# Shaping a minibinder against a staphylococcal dUTPase

The binder covered a patch of Staphylococcaceae dUTP diphosphatase where an exposed strand edge ran beside a cluster of hydrophobic side chains, bordered by lysines and arginines.

Target sequence: MKLQYKLLTATAKEPTRAHSTDAGIDLFTDEEFTLASQEKRVIKTGVAIDIPEGYVGLLTGRSGISSKTDLVVTLGIIDSGYHGDIGINVKNDSLYRSYTIKQHMKLAQLLIVPIVTPYLTLVQEFDETTERNTKGFGSSGE

Starting binder, 63 residues: MKIYELEDFKKILGEYVEEEMGPNFNDLADEVREKRRAALFESKNGEDLLMSVDGDKVIIEEL

Predicted complex (target, then binder):
Amino acid sequence: MKLQYKLLTATAKEPTRAHSTDAGIDLFTDEEFTLASQEKRVIKTGVAIDIPEGYVGLLTGRSGISSKTDLVVTLGIIDSGYHGDIGINVKNDSLYRSYTIKQHMKLAQLLIVPIVTPYLTLVQEFDETTERNTKGFGSSGE
Amino acid sequence: MKIYELEDFKKILGEYVEEEMGPNFNDLADEVREKRRAALFESKNGEDLLMSVDGDKVIIEEL
Repeated sequence: MKLQYKLLTATAKEPTRAHSTDAGIDLFTDEEFTLASQEKRVIKTGVAIDIPEGYVGLLTGRSGISSKTDLVVTLGIIDSGYHGDIGINVKNDSLYRSYTIKQHMKLAQLLIVPIVTPYLTLVQEFDETTERNTKGFGSSGE
Repeated sequence: MKIYELEDFKKILGEYVEEEMGPNFNDLADEVREKRRAALFESKNGEDLLMSVDGDKVIIEEL
């Protein structure tokens, strides 16, 4: 499977996989920014990725950053067909320290995960041949 | 983890960043010291680094 991507800015750094077996694709910041104590911000990567149908992109933090800094990357969901700039949602969880993140910092990684997208169907009851799993007065099977 | 005196770090900055970034990085080190700030950056060798300053010392850690 090949994953197509575009650079949306002249300065965007191309996504990379450091080792061919790594689960995550590294994404890099396309801007410098400073987070004050407890500040939250969405940081642009300048990258768009064409995720195929039947898959989702899970955008998450990196262990080196989460273990050695107060920065927390909130898990992002990138839907198939989204062709906009991928943003990294990051919070500075420090009560006192600010953080400056230079341009082209490897702040997050993207996992491509197979999914199902079933139709939702409203029912009043589940399978009538199944023993009732909700104990109580409602056992009449109405 | 590597620790330098601030003025010594400025002399070796070229080991961490490309020449065209040097003056901006000296300003960053002074700002980090002054504002109790840390900075995340990629070295010219592709290393992801954390810089912080404590007193007159610059602390560099690999992320």

The binder's second strand paired with the target's backbone from Ser98 to Lys102. Each trial made replacements in the reference, meaning the best design so far. All structures and outcomes here were computed, not measured.

## 1. Leu40 and Asp48

The binder received phenylalanine in place of Leu40 and glutamate in place of Asp48. Leu40 had nestled among target Ile65, Leu71, Tyr99, Ile101 and Met105, while Asp48 formed salt bridges with target Arg62 and Lys106.

Together, these replacements compromised predicted affinity. No reliable pose emerged, so neither could be singled out.

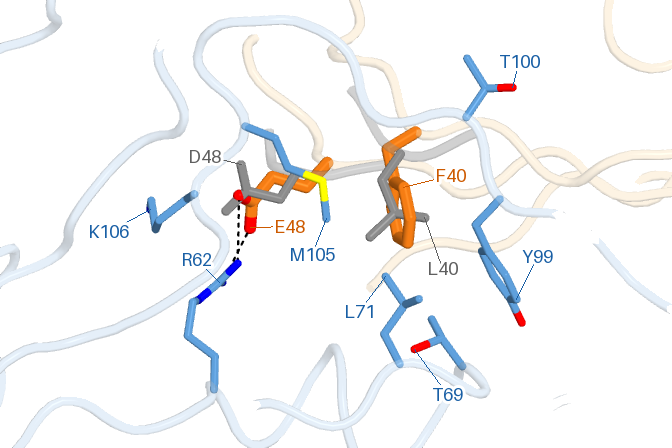
Phenylalanine in place of Leu40 and glutamate in place of Asp48, with old side chains gray, new ones orange, and target residues including Arg62, Tyr99 and Lys106 blue. Each close-up shows one of several predicted models, with close polar atoms joined by dashes; the text goes by what most predictions agree on, which may be fewer bonds.

## 2. Asn24 and Arg36

Glutamate went in place of Asn24, which had no steady target contact, and asparagine in place of Arg36, which grazed target Arg97.

With this pair, the modelled interaction was reinforced, and the variant became the reference. Glu24 formed a salt bridge with target Lys102, and Asn36 hydrogen-bonded to the backbone of target Tyr96 and Ser98. Either replacement could have helped.

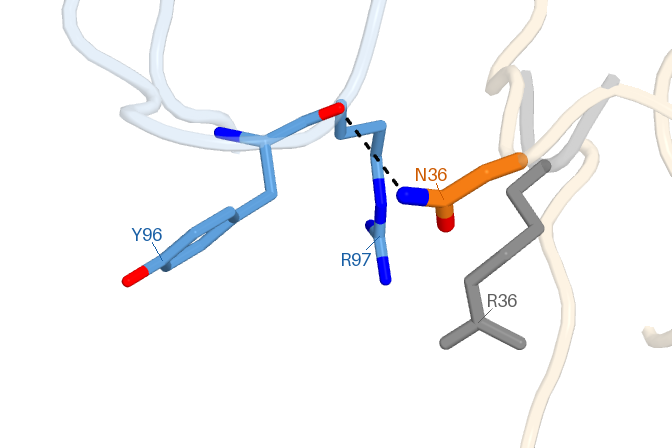
Asparagine in place of Arg36, beside target Tyr96 and Arg97.

## 3. Leu40

Next came tyrosine in place of Leu40, a second-strand residue resting against target Ile65 and Met105.

With tyrosine present, the binder's hold was predicted to loosen sharply. No dependable pose resulted, but a bulky ring with a polar tip probably suited this hydrophobic pocket poorly.

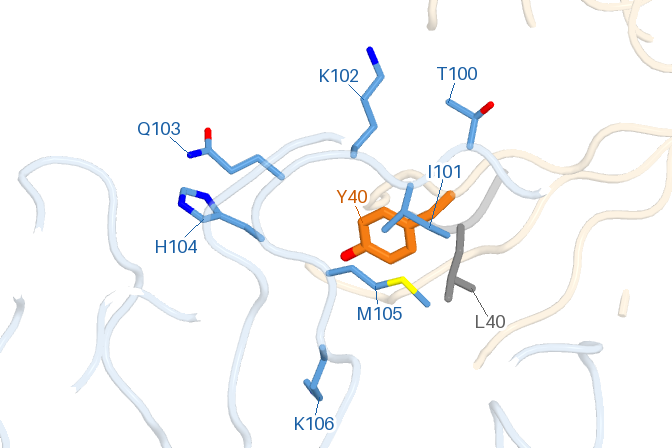
Tyrosine in place of Leu40, near target Ile101 and Met105.

## 4. Asn36 and Glu42

This trial put isoleucine in place of Asn36 and tryptophan in place of Glu42. Asn36 had bonded to the target's backbone, and Glu42 had paired with target Lys13 and Lys106.

Taken together, the replacements appeared to strongly disfavor binding in the model. The pose was uncertain, though losing polar partners at two sites was a plausible cause.

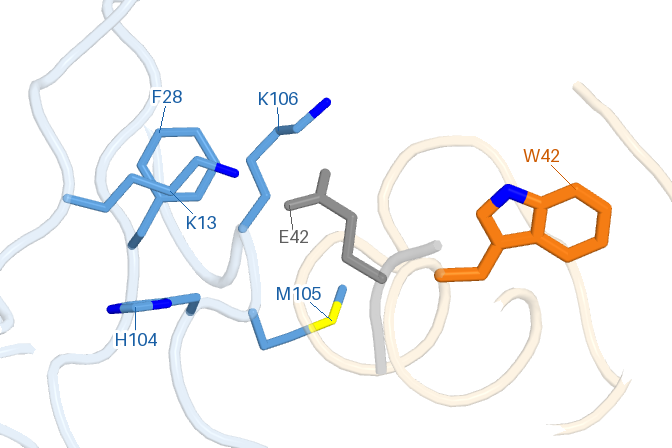
Tryptophan in place of Glu42, overlaid on the earlier pose near target Lys13 and Lys106.

## 5. Ala38 and Leu40

The pairing strand took serine in place of Ala38 and lysine in place of Leu40. Ala38 had touched target Arg97 and Tyr99, and Leu40 target Ile65 and Met105.

Compared with the reference, the pair was predicted to reduce affinity greatly. The binder could not be placed confidently. Burying lysine's charge was a likely cost, although serine's share was unknown.

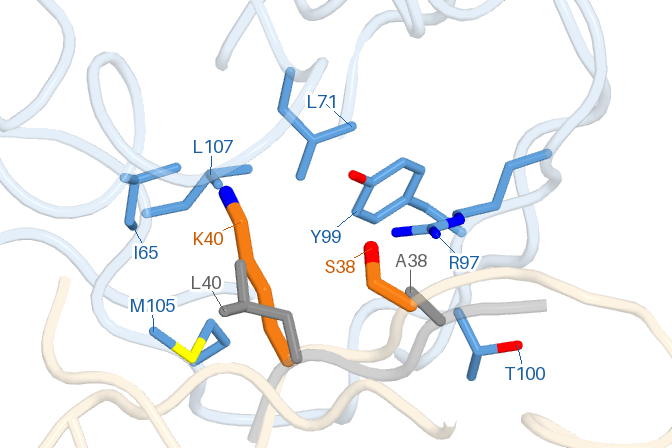
Serine in place of Ala38 and lysine in place of Leu40, overlaid on the earlier pose near target Ile65, Tyr99 and Met105.

## 6. Met1 and Phe25

Leucine went in place of Met1, which lay against target Lys68, and tyrosine in place of Phe25, which lacked a steady target contact.

Introduced together, they improved predicted affinity and were carried forward. Leu1 made no lasting contact, but Tyr25, on the second helix, leaned on target Lys102. Binder Glu61 and Leu63 also reached target Lys68 and Gly64, respectively, so the benefit may have been distributed.

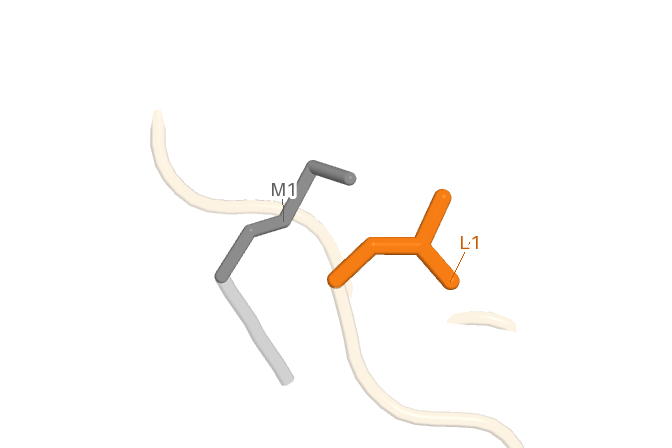
Leucine in place of Met1, with the old binder overlaid on the new pose and no target residue close enough to draw.

## 7. Gly22

The second helix received isoleucine in place of Gly22, which had no consistent contact with the target.

Due to this replacement, the computed interaction was greatly reinforced, giving a new reference. Ile22 made no steady contact either, so contacts did not explain the gain. Replacing flexible glycine may have steadied the helix.

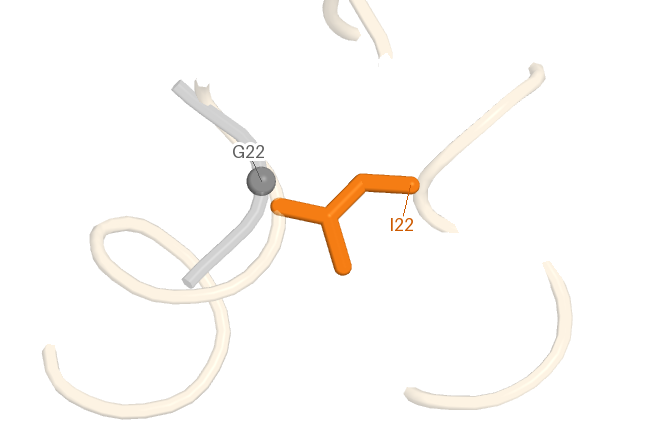
Isoleucine in place of Gly22, with no target residue close enough to draw.

## 8. Leu40 and Leu50

Glutamine went in place of Leu40 and methionine in place of Leu50. Leu40 had occupied the hydrophobic pocket, while Leu50, on the third strand, touched target Thr69.

With both present, the binder's hold was expected to loosen severely. No trustworthy pose remained, perhaps because glutamine's amide was too polar for the pocket, though methionine could have contributed.

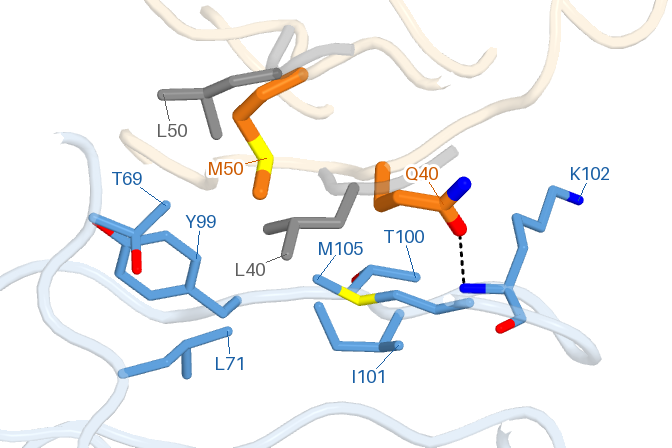
Glutamine in place of Leu40 and methionine in place of Leu50, near target Thr69, Leu71 and Tyr99.

## 9. Glu62 and Leu63

The binder's tail took tyrosine in place of both Glu62 and Leu63. Glu62's backbone had hydrogen-bonded to target Lys68, and Leu63 had covered target Gly64, Ile65 and Lys68.

As a pair, the tyrosines appeared to heavily disfavor modelled binding. Tyr63 added target Met105, but Tyr62 only brushed Lys68, and binder Leu40 lost target Ile65 and Tyr99 while gaining Ile101. The larger rings may have shifted the central packing.

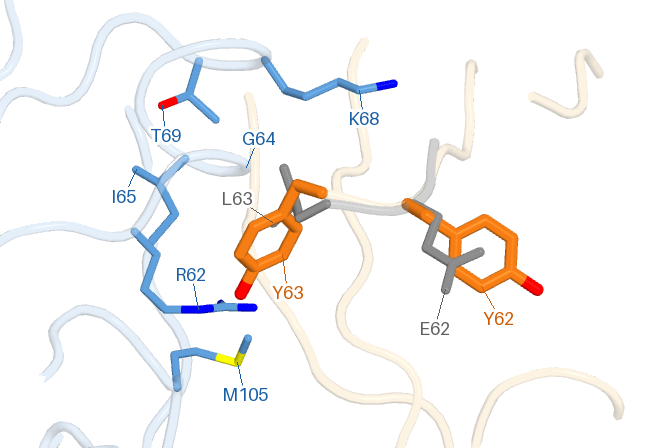
Tyrosines in place of Glu62 and Leu63, near target Ile65, Lys68 and Met105.

## 10. Arg37 and Leu40

Glutamine went in place of Arg37, which hydrogen-bonded to target Ser98, and methionine in place of Leu40, which contacted target Ile65, Leu71, Tyr99 and Met105.

Against the reference, this combination was predicted to reduce affinity. Gln37 kept the hydrogen bond, and Met40 kept the strand pairing but traded target Leu71 and Tyr99 for Ile101. Branched leucine may have fitted better, though the two effects were not separated.

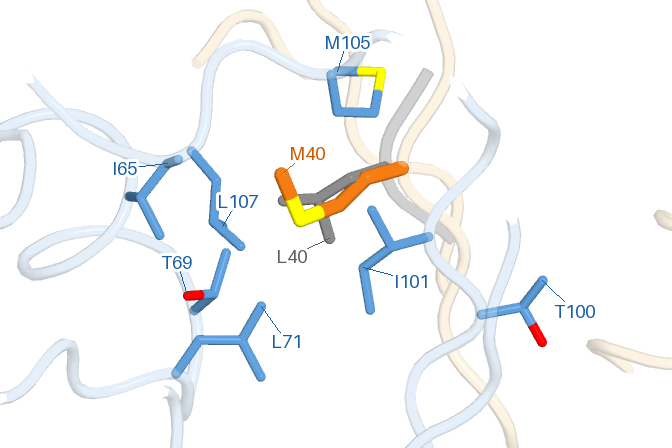
Methionine in place of Leu40, among target Ile65, Leu71, Ile101 and Met105.

## 11. Ala38 and Ala39

This trial put glycine in place of both Ala38, which rested on target Arg97 and Tyr99, and Ala39, which skimmed target Thr100.

Introduced into the binder, the glycines conserved predicted affinity, and the reference stood. Gly38 lost the side-chain packing but retained backbone bonds to target Ser98 and Thr100, suggesting that those mattered more.

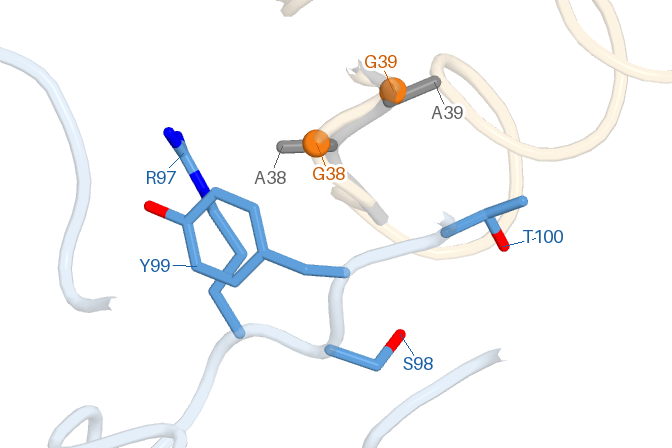
Glycines in place of Ala38 and Ala39, alongside target Arg97 through Thr100.

## 12. Glu24 and Phe41

Lysine went in place of Glu24 and aspartate in place of Phe41. Both old residues had engaged target Lys102, Phe41 by packing and Glu24 by a salt bridge, despite lying near the like-charged target Glu32.

Due to these replacements, the predicted interaction was badly undermined. No reliable pose was found, possibly because Lys102 lost two partners at once.

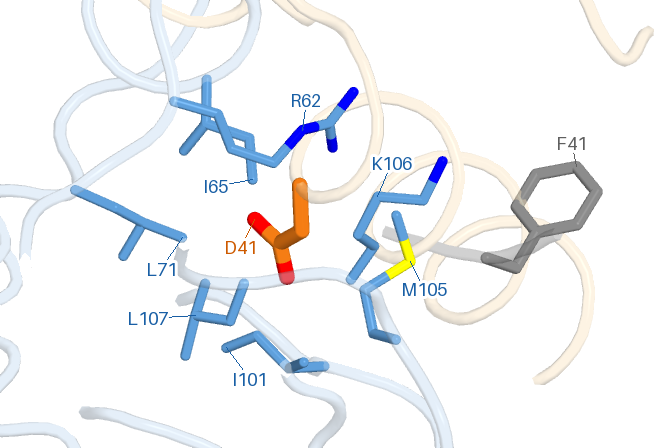
Aspartate in place of Phe41, overlaid on the earlier pose with target Ile101, Met105 and Lys106.

## 13. Leu28

The second helix took tyrosine in place of Leu28, which sat against target Thr100.

With tyrosine there, the binder's hold was predicted to loosen greatly. Tyr28 scarcely met Thr100, suggesting that the ring could not settle where leucine had.

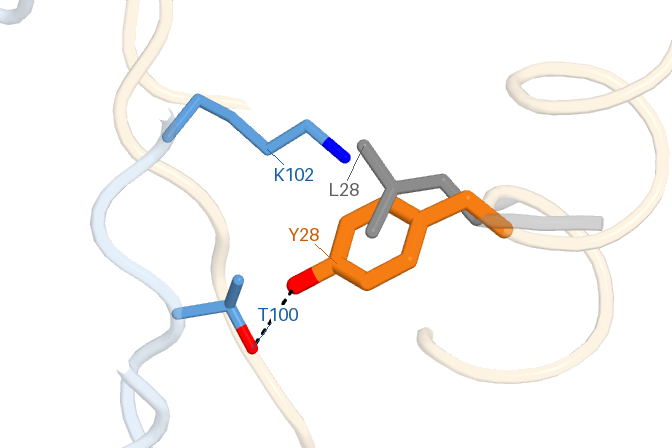
Tyrosine in place of Leu28, near target Thr100 and Lys102.

## 14. Asn36

Aspartate went in place of Asn36, a loop residue that by now only grazed target Arg97 and Ser98.

Taken on its own, it appeared binding-neutral in the model and was not kept. Asp36 gained a salt bridge with Arg97, perhaps offset by the cost of shedding water.

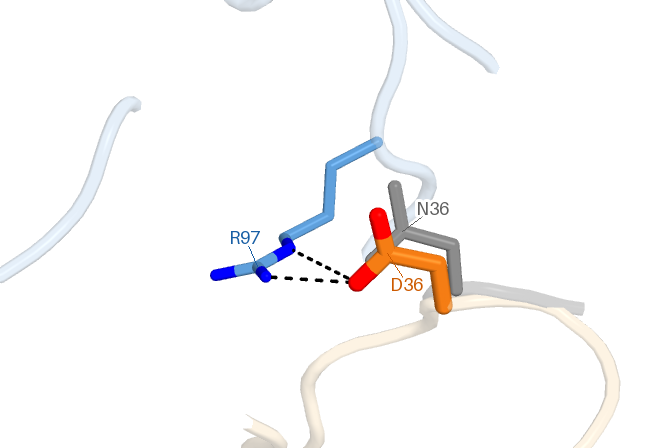
Aspartate in place of Asn36, beside target Arg97.

## 15. Ala38

The pairing strand received leucine in place of Ala38, which touched target Arg97 and Tyr99.

Compared with the reference, leucine was predicted to preserve affinity, so alanine stayed. Leu38 kept the same partners and backbone bonds, implying spare room but little reward for filling it.

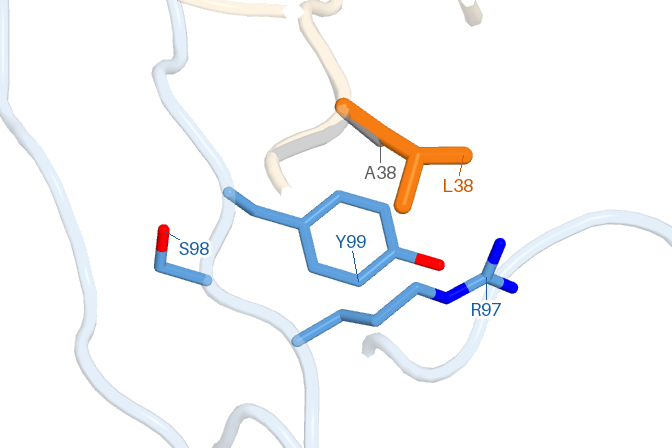
Leucine in place of Ala38, beside target Arg97, Ser98 and Tyr99.

## 16. Asp48

Tyrosine went in place of Asp48, which bridged to target Arg62 and Lys106 and touched target Met105.

Introduced into the third strand, it conserved computed affinity and was not adopted. Tyr48 hydrogen-bonded to target Lys13 and lay against target Phe28, Met105 and Lys106, plausibly compensating for the lost salt bridges.

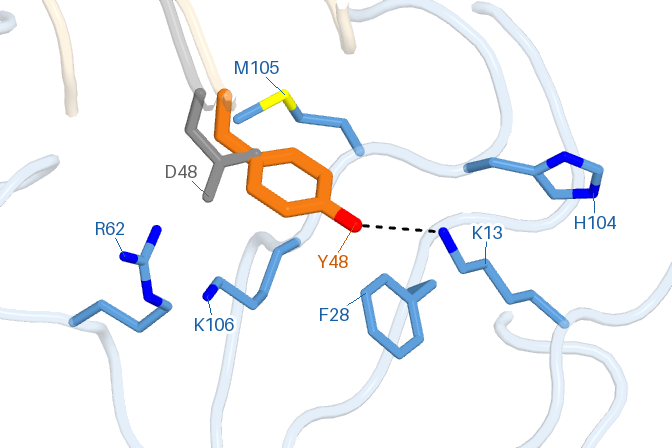
Tyrosine in place of Asp48, near target Lys13, Phe28, Arg62 and Lys106.

## What this target wanted

The best design came from trial 7 and was predicted to bind far better than the start. It carried Leu1, Ile22, Glu24, Tyr25 and Asn36.

Final sequence: LKIYELEDFKKILGEYVEEEMIPEYNDLADEVREKNRAALFESKNGEDLLMSVDGDKVIIEEL

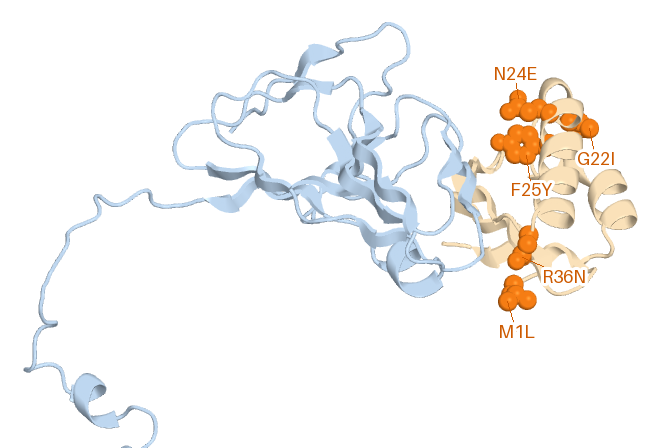
The final complex, with the target pale blue, the binder pale orange and side chains that differ from the start as orange spheres.

The predictions favored a binder strand paired with target Ser98 through Lys102, with leucine at position 40 filling the hydrophobic pocket. Every variant lacking that leucine fared worse, although only tyrosine was tested alone. They also favored isoleucine over glycine at helix position 22, and leucine over tyrosine at 28.

Around that core, the best model surrounded target Lys102 with acidic Glu24 and aromatic Tyr25 and Phe41, paired Glu42 with target Lys13, and laid Leu63 on the target's helix. Binder positions 36, 38 and 48 allowed some variety. The predictions argued against aromatic, polar or charged residues at 40 and, from paired replacements only, against two tyrosines in the tail or removing the partners of the target's lysines.